Side-chain replacements in a minibinder against a bacterial zeta toxin domain-containing protein

The surface that the binder covers on its target, a bacterial zeta toxin domain-containing protein, is made of helices and the loops beside them. It presents leucine and isoleucine side chains, acidic aspartates, and stretches of backbone available for hydrogen bonding. The binder, a 64-residue miniprotein, meets it with two helices and the loop that joins them. All structures and binding effects described here are computed, and none is an experimental measurement.

Target sequence: MADPRQLWVLAGGNGAGKSTLYHLYLAGYGIPFVNADLIARDLNPENPEVVSYHAATLAGQIREDLISQGISFCFETVFSHDSKIDFLARAKANGYTIILVYIHLFDSRLNEARVKQRISEGGHRVPIDKIHSRIPRTLQHIKTALSIVDEARILDNSSKENPFKQIIVMKAGNYESKADHLPEWAKDLLPA

Starting binder sequence: MVKIDLDSNEKVVTKEELDEILKSKLPKIVKRQKLGRLSNEKLFERISKVYLDILKDDGFEVKN

Co-folded model of the target and the binder:
Amino acid sequence: MADPRQLWVLAGGNGAGKSTLYHLYLAGYGIPFVNADLIARDLNPENPEVVSYHAATLAGQIREDLISQGISFCFETVFSHDSKIDFLARAKANGYTIILVYIHLFDSRLNEARVKQRISEGGHRVPIDKIHSRIPRTLQHIKTALSIVDEARILDNSSKENPFKQIIVMKAGNYESKADHLPEWAKDLLPA
Amino acid sequence: MVKIDLDSNEKVVTKEELDEILKSKLPKIVKRQKLGRLSNEKLFERISKVYLDILKDDGFEVKN
Repeated sequence: MADPRQLWVLAGGNGAGKSTLYHLYLAGYGIPFVNADLIARDLNPENPEVVSYHAATLAGQIREDLISQGISFCFETVFSHDSKIDFLARAKANGYTIILVYIHLFDSRLNEARVKQRISEGGHRVPIDKIHSRIPRTLQHIKTALSIVDEARILDNSSKENPFKQIIVMKAGNYESKADHLPEWAKDLLPA
Repeated sequence: MVKIDLDSNEKVVTKEELDEILKSKLPKIVKRQKLGRLSNEKLFERISKVYLDILKDDGFEVKN
């Protein structure tokens, strides 16, 4: 009778492919796409960066308006702040079915810096295979979100030959690995 | 394309100029974000408040 309320969350770092994925796979649904970066460009085309905070505030207000009216929508986020977890919980309490799509872009330079930082923090030399269960703050938020959302797709967008590769799918708390060998960053996202 | 472009040494905008700028920005935001199902009046109010904060942060004064 009534269409289910759907919230699509595109999560990932800048440059990970969130807008591309929306354009290729989601734009055909015609639902609102709340994108703070595009709002910033419309508010100050010459220098969107100086209004990025204002654009984020406006995007948040628009998302709350959409929820209060029960309108299905999509938004993108880096997912680096706890407020997004609270937002997902509120959307679920308002009857939304939440679909999370996380897009990961491999960054070998970041991995090298994290290893060097662990050594400099007074640790002994630890083989990389023994540095586990420490995940970036965004991935910790993704893991927490997996306990809230109704569906999730974890994508690896590191290969030009196999873009947006699904490596984990979660539906109603049931996880399926789509890869024979999960990347190290993805292993902690599975339940024990 | 919407921008405040004042060629004076004064950072002052009239209410009529502000309203004209906001009326040009609202349709672009609504189109790009696909917000046609939301009330234009509510969206205008939200965008106006945010844009006023931007102008104040950039040193503009709004005249009645």

Each trial makes one replacement in the binder and is compared with the parent sequence, meaning the best design up to that point.

The first trial changes lysine 25 to tyrosine in the first helix, and predicted binding is weaker. Lys25 hydrogen bonds to the backbone of target Asp42 and Leu43, whereas the tyrosine only rests against Asp42. Binder Lys34 also loses its hydrogen bond to the backbone of target Ala27, which suggests that the bulky ring disturbs the fit beyond its own site.

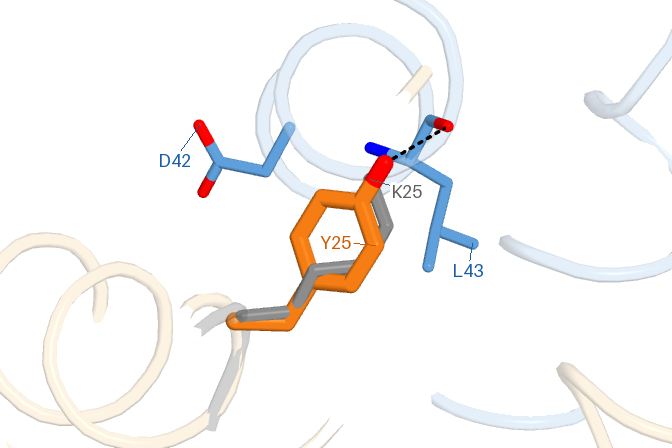
Lysine 25 to tyrosine beside target Asp42 and Leu43, with the old side chain in gray, the new one in orange and target residues in blue. In every panel, a dashed line is a polar contact in that particular model; some don't hold up in repeat predictions, and the text doesn't count them.

Changing aspartate 58 to arginine, in the second helix, has a strongly negative predicted effect. Asp58 has no consistent contact with the target, and the variant cannot be placed reliably, so the contacts do not explain the loss.

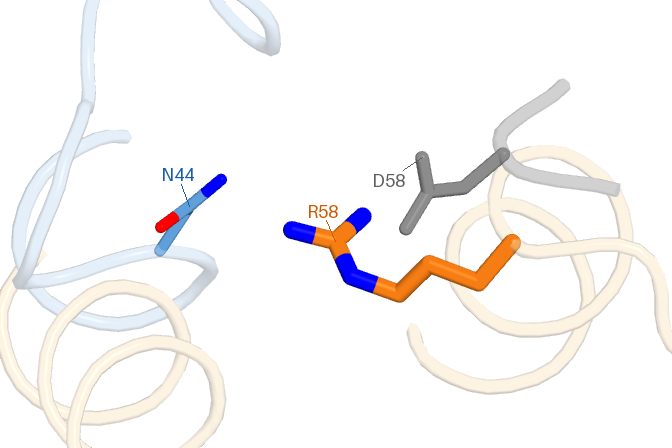
Aspartate 58 to arginine, overlaid on the parent pose near target Asn44.

The replacement of leucine 38 to isoleucine, in the connecting loop, comes out far behind in the prediction. The leucine lies against target Asp65 and Leu66, while the variant has no well-defined binding position. The two residues are equal in size and both hydrophobic, so the likely difficulty is shape, as isoleucine branches closer to the backbone.

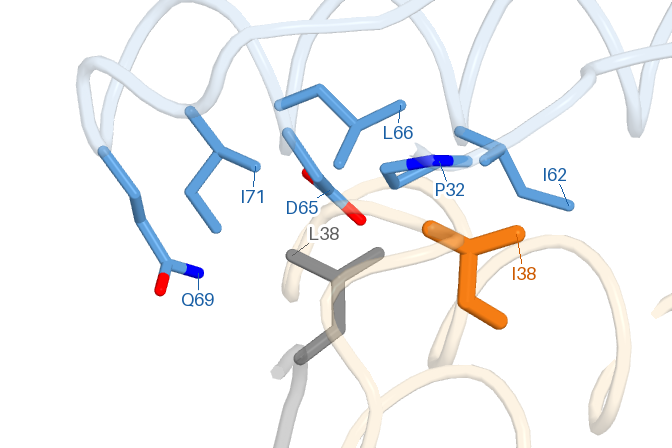
Leucine 38 to isoleucine, overlaid on the parent pose near target Asp65, Leu66 and Ile71.

With glutamine 33 to valine, at the end of the first helix, predicted binding is much weaker. Gln33 forms a backbone-to-backbone hydrogen bond with target Phe33, bonds to the backbone of target Asn35 and touches target Ile39. The variant yields no trustworthy complex, plausibly because valine lacks both the reach and the polar amide of glutamine.

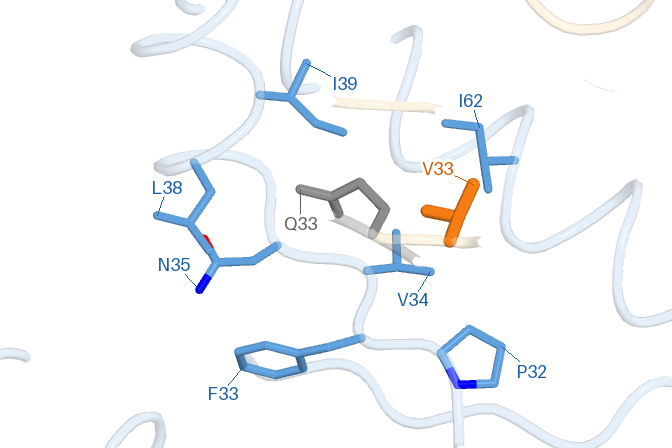
Glutamine 33 to valine, with target Phe33, Asn35 and Ile39.

Changing lysine 34 to leucine in the loop greatly reduces predicted binding. The lysine hydrogen bonds to target Tyr22 and the backbone of Ala27, and lies along target Gly30 and Ile31. Leucine offers hydrocarbon but no side-chain hydrogen bond donor, which may be why the binder's placement becomes uncertain.

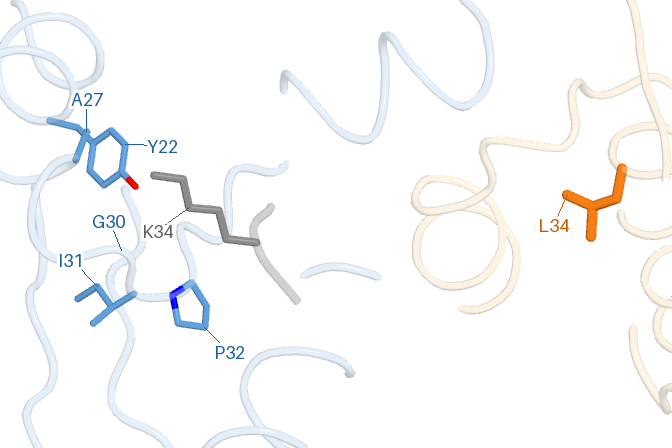
Lysine 34 to leucine, overlaid on the parent pose near target Tyr22, Ala27, Gly30 and Ile31.

For arginine 37 to proline, also in the loop, the predicted effect is positive. The arginine touches only target Ile71, while proline keeps that contact and adds target Pro32. Binder Gln33 also gains packing against target Asn35. The compact ring probably suits this nonpolar patch, and it may steady the loop by restricting the backbone. Pro37 enters the parent sequence.

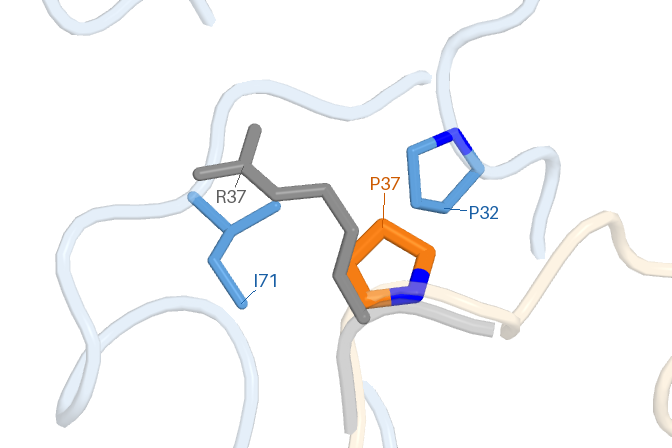
Arginine 37 to proline, with target Pro32 and Ile71.

Changing lysine 28 to tyrosine in the first helix reduces predicted binding. The lysine rests on target Asp42, which the tyrosine only grazes. Binder Lys25 loses its packing against target Leu43, and binder Arg32 comes near the similarly charged target Arg41. A flexible, positive side chain seems to suit this acidic spot better than a rigid ring.

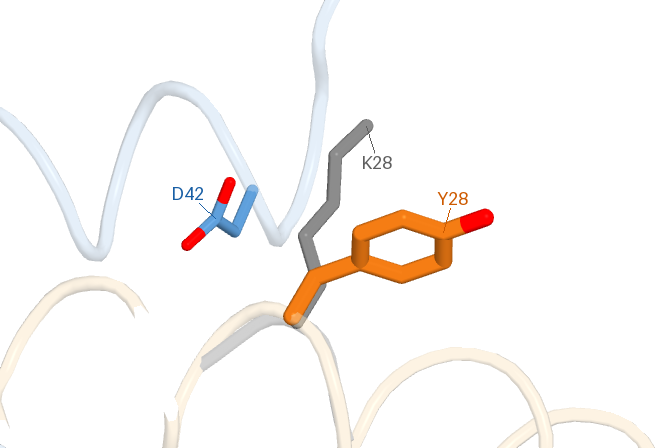
Lysine 28 to tyrosine, with target Asp42.

The replacement of isoleucine 47 to valine, in the second helix, leaves predicted binding essentially unchanged. Both residues meet target Leu58, so the smaller one appears sufficient, although binder Lys28 loses contact with target Asp42. The parent sequence keeps Ile47.

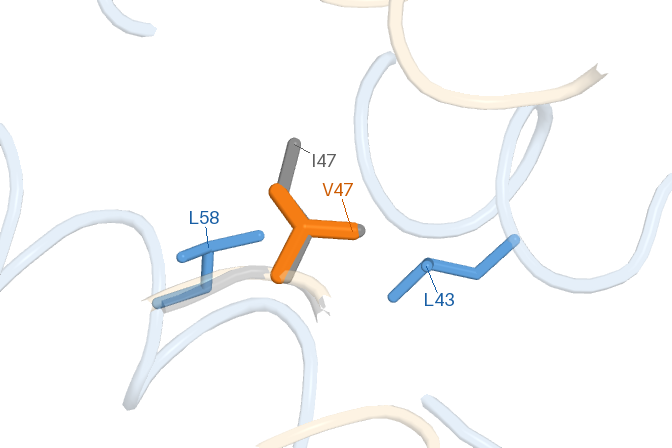
Isoleucine 47 to valine, with target Leu43 and Leu58.

Changing arginine 46 to glycine in the same helix makes predicted binding much weaker. Arg46 lies against target Gln61 and Asp65 and forms a salt bridge with the latter. Glycine scarcely reaches target Leu58 and Gln61, and binder Lys34 loses contact with target Gly30. Removing the side chain takes away contact surface, and the flexibility of glycine may also destabilize the helix.

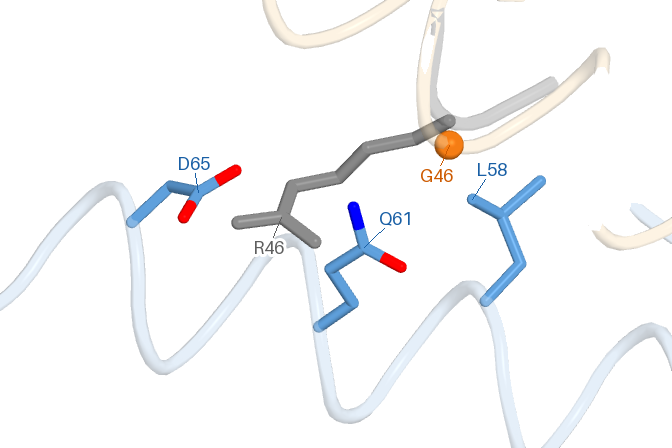
Arginine 46 to glycine, with target Leu58, Gln61 and Asp65.

Aspartate 58 to arginine is tried again, now alongside Pro37, and predicted binding is improved. The aspartate makes no lasting contact, whereas the arginine brushes target Val50, and binder Leu6 gains a contact with target Asn44. These small additions hardly explain the reversal. Position 37 is the only sequence difference from the earlier attempt, so the effect appears to depend on that background, perhaps through a better-seated loop. Arg58 joins Pro37 in the parent sequence.

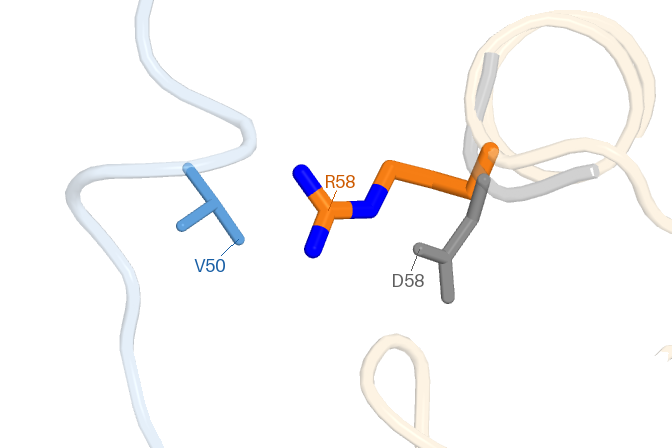
Aspartate 58 to arginine, with target Val50.

For lysine 25 to threonine, the predicted effect is neutral. Threonine gives up the hydrogen bonds to the backbone of target Asp42 and Leu43 and makes only glancing contact with them. Those bonds therefore seem dispensable here, and the earlier penalty for tyrosine more likely reflects its bulk. Lys25 stays.

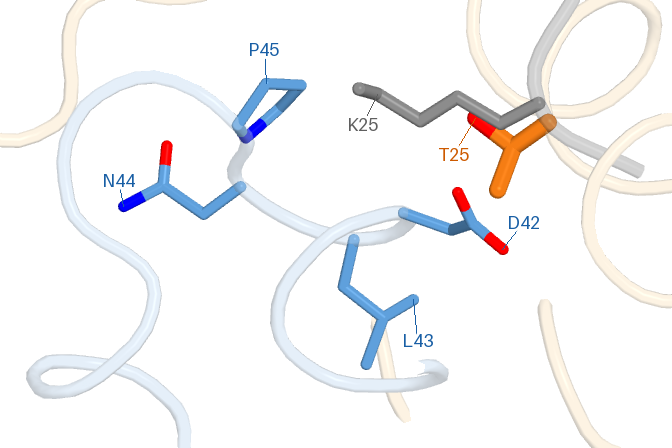
Lysine 25 to threonine, with target Asp42, Leu43, Asn44 and Pro45.

Changing lysine 42 to glutamate in the second helix puts the variant far behind in the prediction. In the parent sequence, Lys42 forms a salt bridge with target Asp65. Glutamate would set one negative charge against another, a likely reason that no dependable binding arrangement is found.

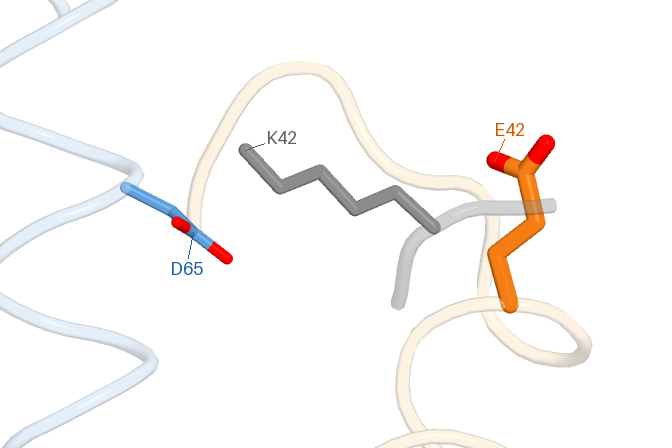
Lysine 42 to glutamate, overlaid on the parent pose near target Asp65.

With lysine 34 to proline, predicted binding is sharply reduced. The variant has no settled position on the target, and proline cannot supply the lysine's hydrogen bonds to target Tyr22 and Ala27. Backbone restriction may contribute, but the similar result with leucine points to loss of the long, amine-tipped side chain as the shared cause.

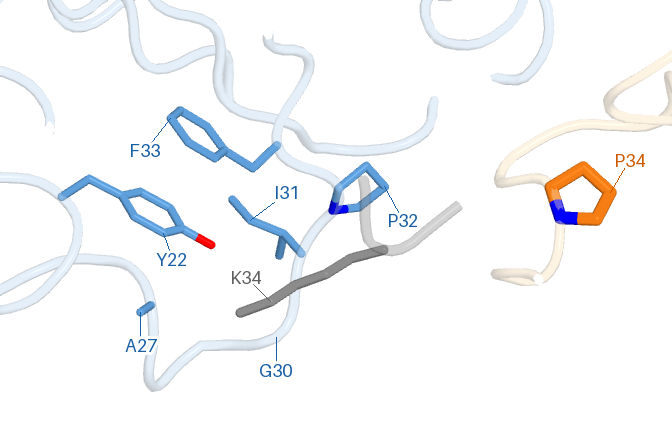
Lysine 34 to proline, overlaid on the parent pose near target Tyr22, Ala27, Gly30 and Ile31.

The replacement of glutamine 33 to arginine has a large negative predicted effect. Gln33 fits against target Phe33, Asn35 and Ile39, while the variant cannot be positioned with confidence. Since both a short nonpolar residue and a long charged one fare badly, the site appears to favor the size and neutral amide of glutamine.

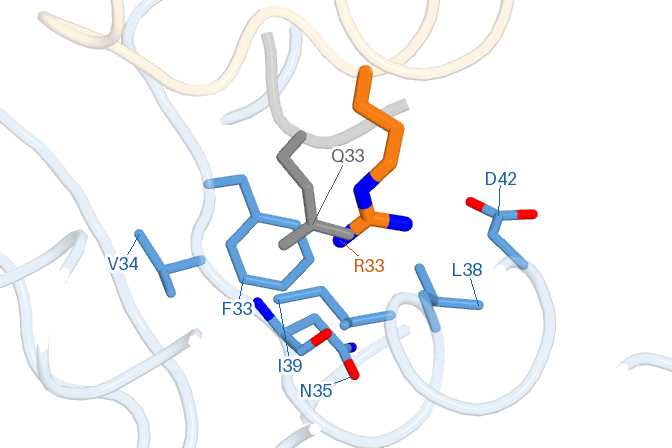
Glutamine 33 to arginine, overlaid on the parent pose near target Phe33, Asn35 and Ile39.

Changing leucine 38 to phenylalanine leaves predicted binding about the same. The ring keeps the contact with target Ile71 but exchanges target Asp65 and Leu66 for Pro32, which binder Lys34 and Leu35 now touch too. Elsewhere, binder Lys34 loses its bond to target Tyr22, binder Arg32 loses packing against target Leu38 and Asp42, and binder Asp5 approaches the similarly charged target Glu46. Gains and losses may cancel, and the position seems to tolerate extra size better than the early branching of isoleucine. The leucine is retained.

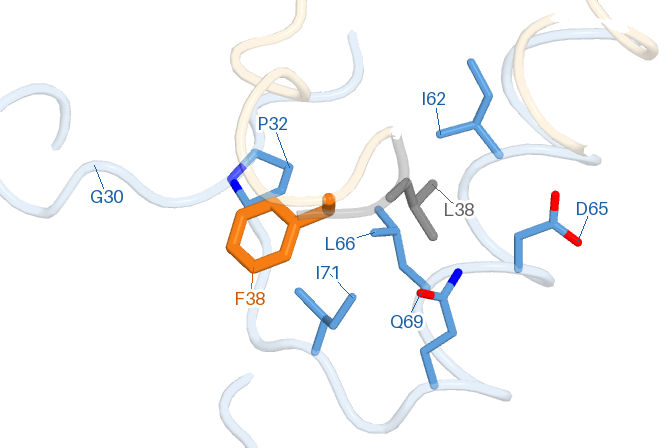
Leucine 38 to phenylalanine, with target Pro32, Asp65, Leu66 and Ile71.

Arginine 32 to methionine, in the first helix, comes out level in the prediction. Arg32 lies against target Leu38 and Asp42 and forms a salt bridge with Asp42. Methionine only skims these residues and target Phe33, and binder Leu38 loses contact with target Ile71. The salt bridge seems to add little, as is common for ion pairs that compete with water. The replacement is not carried forward.

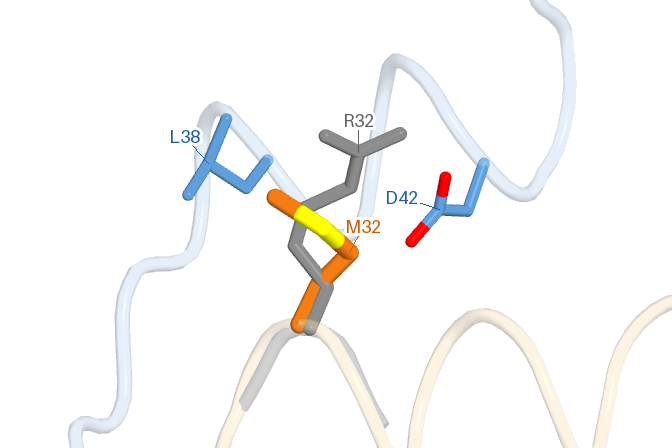
Arginine 32 to methionine, with target Leu38 and Asp42.

After a change of arginine 46 to glutamate, predicted binding is largely unchanged. The packing against target Gln61 and Asp65 and the salt bridge give way to a negative charge near Asp65. Binder Lys3 gains contact with target Glu46, while binder Arg32 loses packing against target Asp42. The contacts do not readily explain this tolerance, but it suggests that the glycine penalty arises from helix flexibility or the absent side chain more than from lost charge. Arg46 remains.

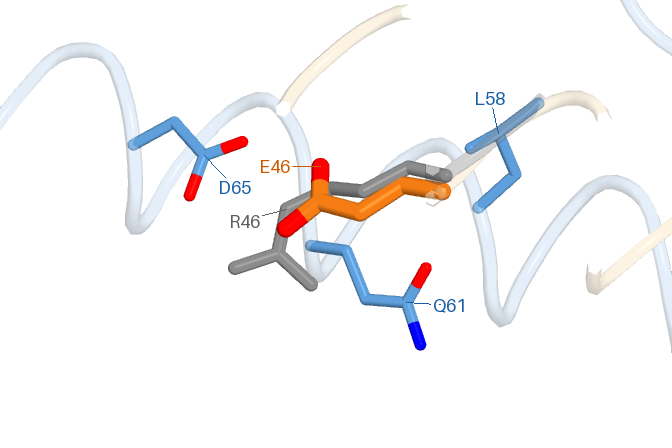
Arginine 46 to glutamate, with target Leu58, Gln61 and Asp65.

For leucine 35 to valine, in the loop, predicted binding is far weaker. Leu35 sits against target Ile62, whereas the variant finds no reliable placement. Valine is shorter and branches next to the backbone, so it may fail to reach this hydrophobic partner or may alter the loop's shape.

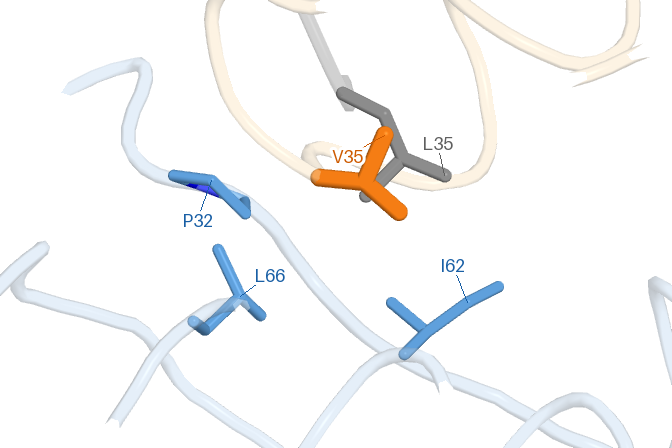
Leucine 35 to valine, overlaid on the parent pose near target Pro32, Ile62 and Leu66.

The best design overall carries arginine 37 to proline and aspartate 58 to arginine. Its predicted binding is far stronger than that of the starting design, and its interface is modelled with confidence.

Final binder sequence: MVKIDLDSNEKVVTKEELDEILKSKLPKIVKRQKLGPLSNEKLFERISKVYLDILKDRGFEVKN

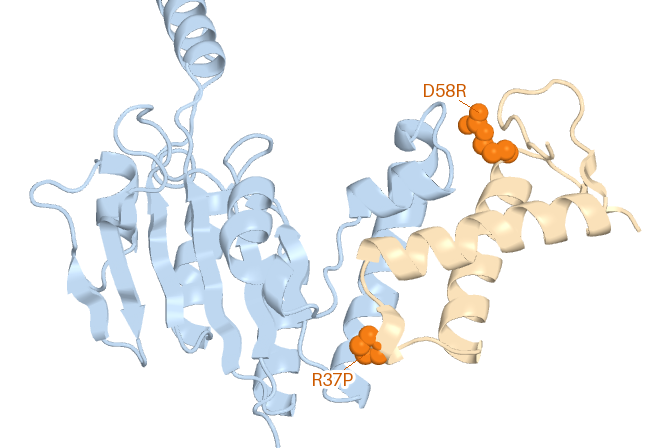
The whole final complex, with the target in pale blue, the binder in pale orange, and binder Pro37 and Arg58 as orange spheres.

Against this target, the predictions favor a closely fitted segment running from the end of the binder's first helix through the loop. Glutamine is preferred at position 33 and lysine at 34, where they hydrogen bond to the target's backbone and, for the lysine, to target Tyr22. Leucine at 35 reaches target Ile62, proline at 37 covers target Pro32 and Ile71, and position 38 accepts leucine or phenylalanine. In the second helix, the predictions favor a positive residue at 42 opposite target Asp65, and arginine at 58 when Pro37 is present. Binder Leu43, Ile47, Val50 and Ile54 form a hydrophobic face against the target, although only position 47 is varied here.

The predictions allow more freedom at binder positions 25, 32, 46 and 47, which tolerate threonine, methionine, glutamate and valine respectively as single replacements. They weigh against tyrosine at 25 or 28, valine or arginine at 33, nonpolar residues at 34, side chains that branch next to the backbone at 35 or 38, a negative charge at 42, and glycine at 46.